Antibody Fv variants against a HicA family toxin

The Fv covered a largely helical face of the target, an addiction module toxin of the HicA family, along with neighboring loops and the N-terminus. A model that predicts structures supplied every pose and outcome described here, and nothing was measured.

Target sequence: MNRLPVISGKELCRTLEKIGYFIDHQTGSHIILRHESPPYRRLTVPDHKEIAKGTLRAIIRQAGLTVEEFKELLL

Starting Fv: VH: QVQLQESGAGLVKPSETLSLTCGVAGGSISGYVWSWIRQPPGKGLEWIGEILQGGLTNYNPSLKSRVTISVDTSKSQFSLKLSSVTAADTAVYYCARGELDLGLVGAFAYWGQGTLVTVSS VL: DIQMTQSPSILSASVGDRVTITCRASQSDVDGVAWYQQKPGKAPTLVIYDTSKLYSGVPSRFSGTESGTEFTLTISSLQPDDFATYYCQQGYDTPFTFGQGTKLEIK

Numbering is sequential along each chain. Residues marked heavy-chain or light-chain belong to the Fv, and all others to the target. Each trial was made from, and compared with, the best design so far, called the parent.

Trial 1 made light-chain G32S in CDR-L1. The starting Fv could not be placed reliably on the target, so the glycine's contacts were unknown. The variant scored far above the parent and replaced it. The serine hydrogen-bonded to R57, suggesting that a small polar partner for this arginine helped settle the complex. Replacing glycine may also have stiffened the loop.

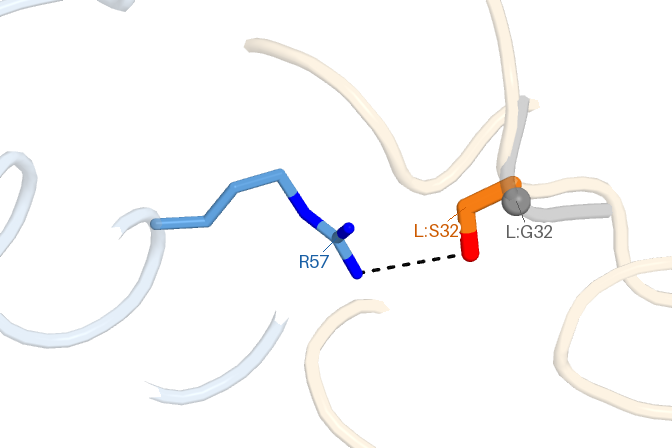
Light-chain G32S beside R57, with the old residue in gray, the new one in orange and the target in blue. Dashes in these pictures mark polar contacts in a single prediction; a bond that most other predictions lack is treated as absent in the text.

Trial 2 combined heavy-chain G106A in CDR-H3 with light-chain D29G in CDR-L1. The glycine had only grazed R61, while the aspartate had rested against M1 and R3 and formed a salt bridge with K71. The result was a large predicted loss, and no dependable pose remained. Removing an acid from these basic surroundings was a plausible cause, but the effects of the two mutations could not be separated.

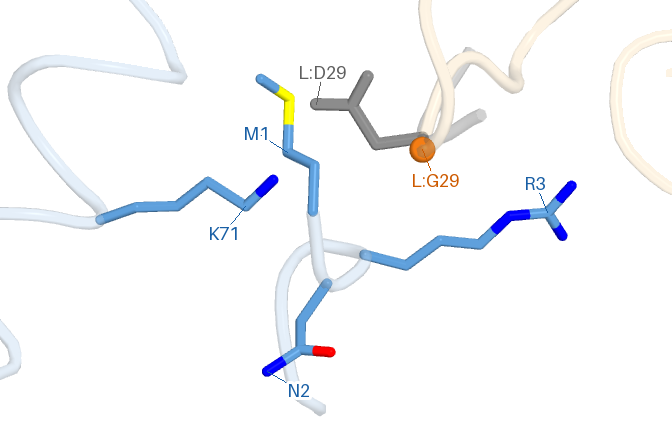
Light-chain D29G with target residues M1, N2, R3 and K71.

Trial 3 introduced heavy-chain L52N in CDR-H2, where the leucine had lain against R61 and Q62. The calculation strongly disfavored it and gave no reliable placement. Asparagine is similar in size but polar, and it probably could not replace the leucine's packing along the hydrocarbon parts of those long side chains.

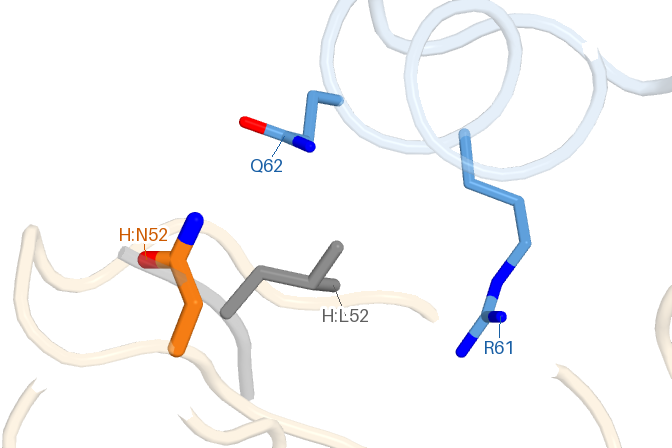
Heavy-chain L52N, laid onto the parent's pose, with R61 and Q62.

In trial 4, light-chain S32Q replaced the serine that hydrogen-bonded to R57. It scored below the parent, so serine stayed. Glutamine kept the bond and added packing against R57, but other contacts disappeared: the heavy-chain V105 backbone bond to R57, the light-chain S28 bond to the M1 backbone, and light-chain D29 packing against R3. The longer side chain seemed to fit only by displacing its neighbors.

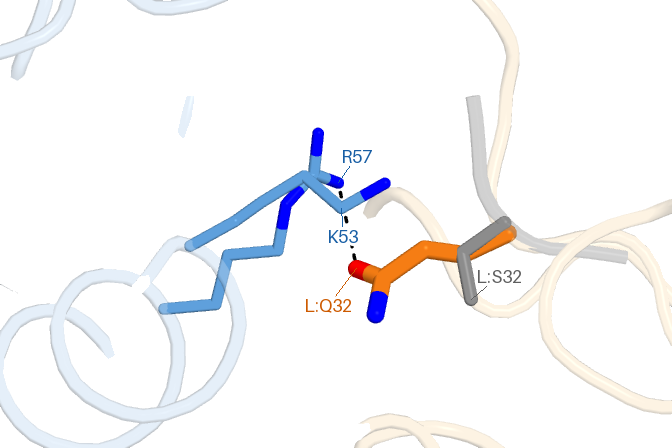
Light-chain S32Q with target residues K53 and R57.

Trial 5 paired light-chain Y92A and light-chain D93N in CDR-L3. The tyrosine had contacted L4, R57 and V67 and hydrogen-bonded to K71. The aspartate had sat against T66 and V67 and bonded to the backbone of V67 and E68. Together the mutations were predicted to impair binding severely, and the pose became uncertain. Losing the ring's broad surface, the carboxylate's charge, or both could have been responsible.

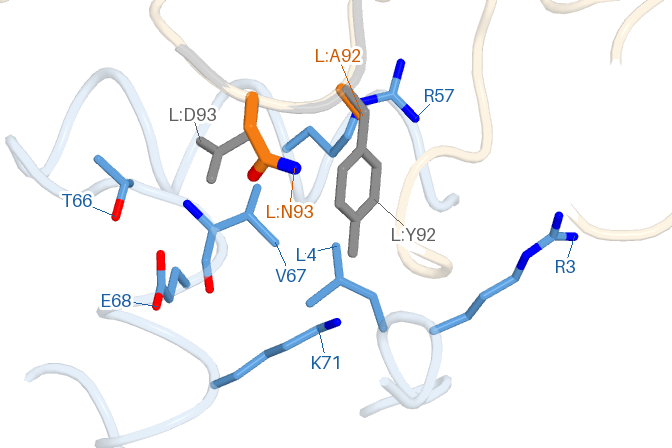
Light-chain Y92A and D93N, laid onto the parent's pose, with R3, L4, R57, T66, V67, E68 and K71.

Trial 6 made light-chain D29I, changing the aspartate that touched M1 and R3 and paired with K71. The modelled interface deteriorated sharply, leaving no trustworthy contacts to examine. Hydrophobic bulk did not substitute for the aspartate, which suggested that its charge mattered and that its removal could have contributed in trial 2.

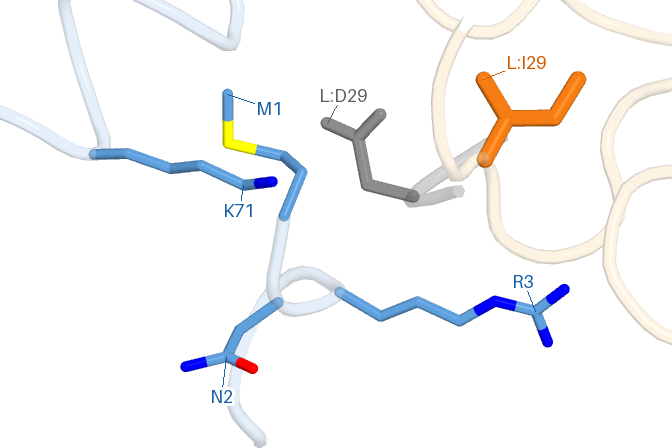
Light-chain D29I, laid onto the parent's pose, with M1, N2, R3 and K71.

Trial 7 tested heavy-chain E50R at a CDR-H2 glutamate that formed a salt bridge with R61. This variant scored far below the parent and had no well-defined pose. The charge reversal probably turned attraction to R61 into repulsion.

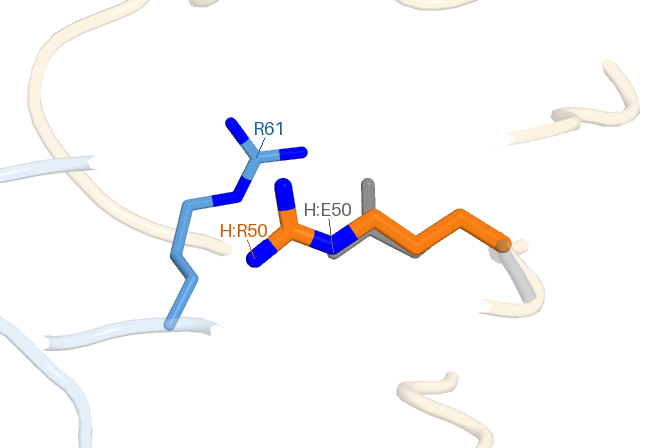
Heavy-chain E50R, laid onto the parent's pose, with R61.

In trial 8, light-chain F96R replaced a CDR-L3 phenylalanine that leaned against R61. A large predicted loss followed, and the Fv could no longer be positioned with confidence. An aromatic face suits an arginine, whereas a second arginine likely brought like charges together.

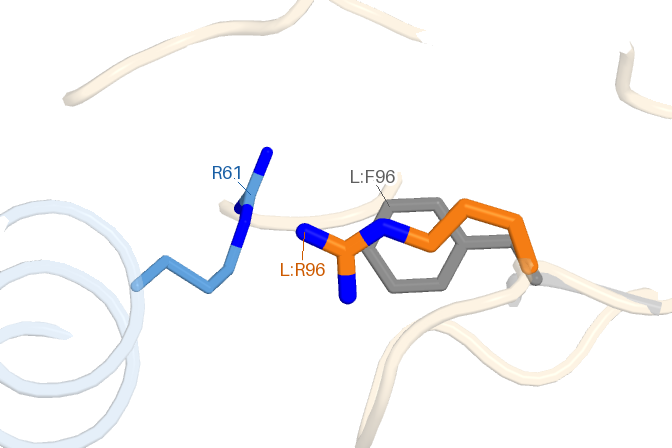
Light-chain F96R, laid onto the parent's pose, with R61.

Trial 9 made heavy-chain L102E in CDR-H3, where the leucine had only brushed G54. The calculation strongly favored the variant, which became the parent. Glutamate nestled against A52 and G54 and hydrogen-bonded to the backbone of G54 and T55 and to the T55 side chain, although heavy-chain L100 lost contact with Q62. The carboxylate probably capped the start of the target helix, where exposed backbone NH groups offer bonds that leucine cannot accept.

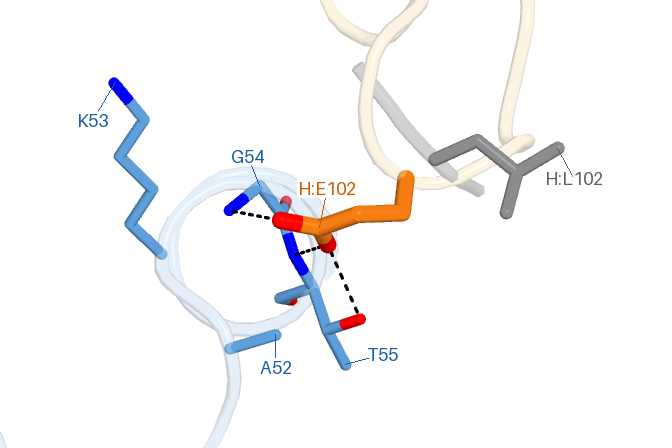
Heavy-chain L102E with target residues A52, K53, G54 and T55.

Trial 10 introduced heavy-chain L52Y at the leucine lying against R61 and Q62. It was predicted to impair binding and was not kept. Tyrosine hydrogen-bonded to R61 and still touched Q62, but it no longer packed against R61, and heavy-chain L56 lost contact with G64. Taken with trial 3, this suggested a preference for a nonpolar side chain of moderate size.

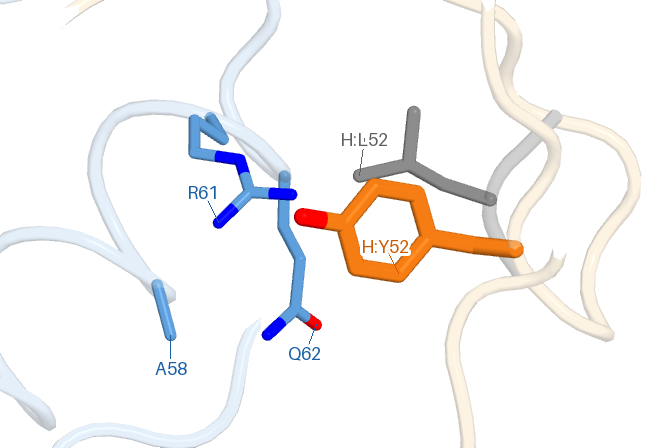
Heavy-chain L52Y with target residues A58, R61 and Q62.

Trial 11 combined heavy-chain N58H in CDR-H2 with heavy-chain E102D. The asparagine had scarcely reached R61, while the glutamate had engaged A52, G54 and T55. The modelled interface improved, and both mutations were carried forward. Histidine bonded to the R61 backbone and rested against G64 and L65. Aspartate kept the backbone bonds to G54 and T55 but gave up the packing and the bond to the T55 side chain. The histidine's added contacts may have helped, though neither mutation was tested alone.

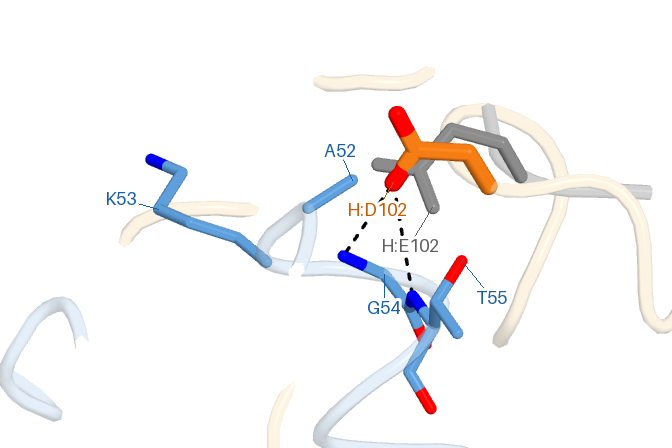
Heavy-chain E102D with target residues A52, K53, G54 and T55.

In trial 12, heavy-chain V105T changed a CDR-H3 valine that touched G54 and A58 and bonded to R57 through its own backbone. The variant scored about level with the parent, which was retained. Threonine kept the backbone bond and the G54 contact, lost A58, and hydrogen-bonded to R61. Elsewhere, heavy-chain D102 gained packing against G54, and light-chain D31 lost its salt bridge with K53. These changes appeared to cancel out.

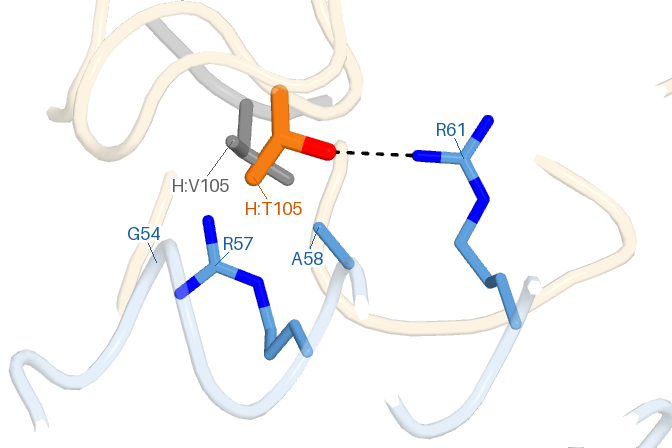
Heavy-chain V105T with target residues G54, R57, A58 and R61.

Trial 13 made light-chain D93T at the aspartate that sat against T66 and V67 and bonded to the backbone of V67 and E68. It was disfavored by the calculation. Threonine held only the V67 contacts. Farther away, heavy-chain D102 lost its bonds to G54 and T55, and light-chain D31 lost its pairing with K53. A carboxylate can span adjacent backbone NH groups more readily than a hydroxyl, and losing that grip may have shifted the whole Fv.

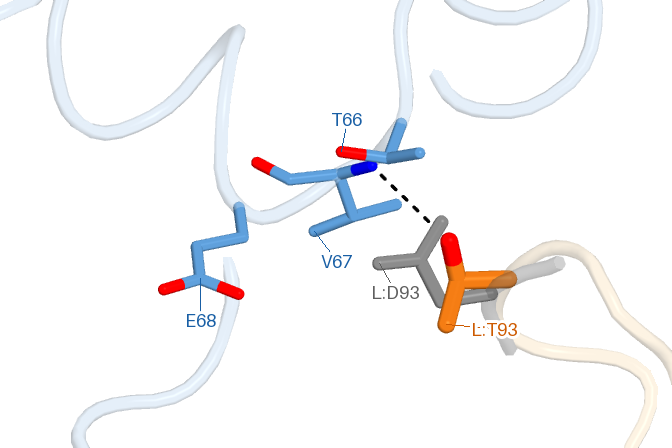
Light-chain D93T with target residues T66, V67 and E68.

Trial 14 tested heavy-chain H58F, replacing the histidine that bonded to the R61 backbone and touched G64 and L65. Predicted binding was essentially unchanged, and histidine stayed. Phenylalanine lay against R61, G64 and L65 without the hydrogen bond, and the salt bridge from light-chain D31 to K53 was lost. Packing by a ring seemed sufficient here.

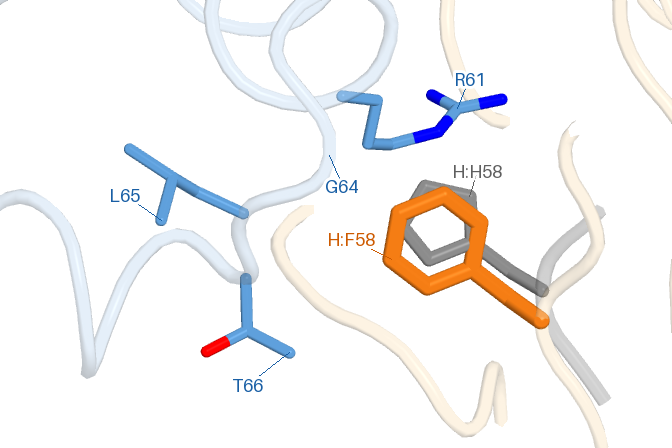
Heavy-chain H58F with target residues R61, G64, L65 and T66.

Trial 15 made heavy-chain H58K at the same histidine beside R61, G64 and L65. The outcome was a predicted loss, and the parent stood. Lysine bonded to the L65 backbone but lacked the ring's packing. The bonds from heavy-chain D102 to T55 and from light-chain D93 to E68 also disappeared. A flexible, positive side chain probably suited this patch less well than a flat ring.

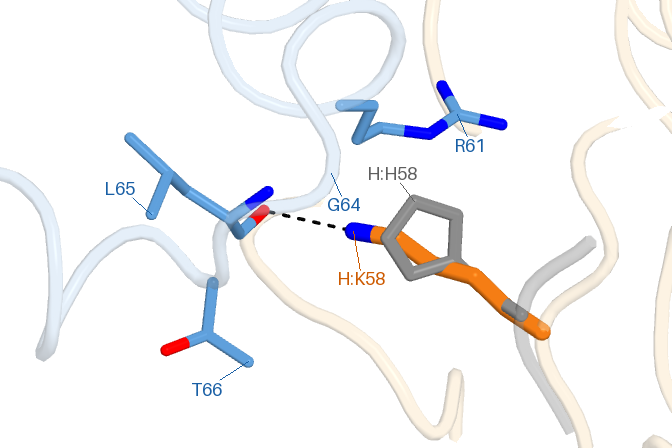
Heavy-chain H58K with target residues R61, G64, L65 and T66.

The best design overall came from trial 11. It differed from the start by light-chain G32S, heavy-chain N58H and heavy-chain L102D, scored far above it, and had a confidently predicted interface.

Final Fv: VH: QVQLQESGAGLVKPSETLSLTCGVAGGSISGYVWSWIRQPPGKGLEWIGEILQGGLTHYNPSLKSRVTISVDTSKSQFSLKLSSVTAADTAVYYCARGELDDGLVGAFAYWGQGTLVTVSS VL: DIQMTQSPSILSASVGDRVTITCRASQSDVDSVAWYQQKPGKAPTLVIYDTSKLYSGVPSRFSGTESGTEFTLTISSLQPDDFATYYCQQGYDTPFTFGQGTKLEIK

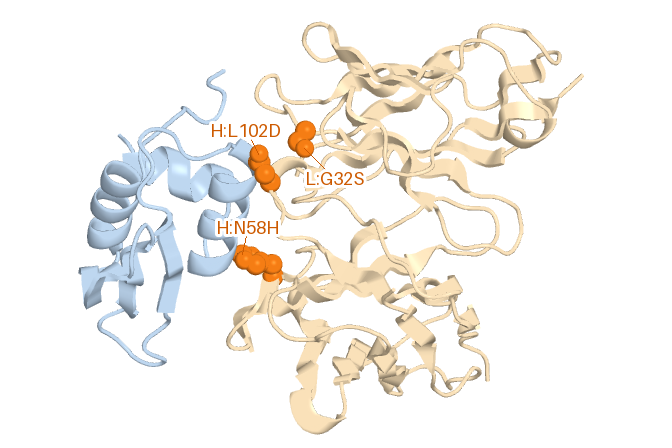
The whole final complex, with the target in pale blue, the Fv in pale orange and the side chains that differ from the start as orange spheres.

Against this basic surface, the predictions favored well-placed acids. Heavy-chain E50 paired with R61 and light-chain D29 with K71, while an acid at heavy-chain position 102 and aspartate at light-chain position 93 took up exposed target backbone. Light-chain D31 paired with K53 and R57, and light-chain framework residue E66 with R3, but neither acid was mutated, and the K53 bridge appeared dispensable.

Around the central arginines, the predictions favored a close fit. R57 was best served by a small serine at light-chain position 32, alongside light-chain Y92 and backbone bonds from light-chain G91 and heavy-chain V105, where threonine was also tolerated. The R61 patch was suited by leucine at heavy-chain position 52, phenylalanine at light-chain position 96, and histidine or phenylalanine at heavy-chain position 58. The calculation disfavored positive side chains near R61, loss of the anchoring acids, a polar replacement for heavy-chain L52, and larger residues that made a local contact at their neighbors' expense.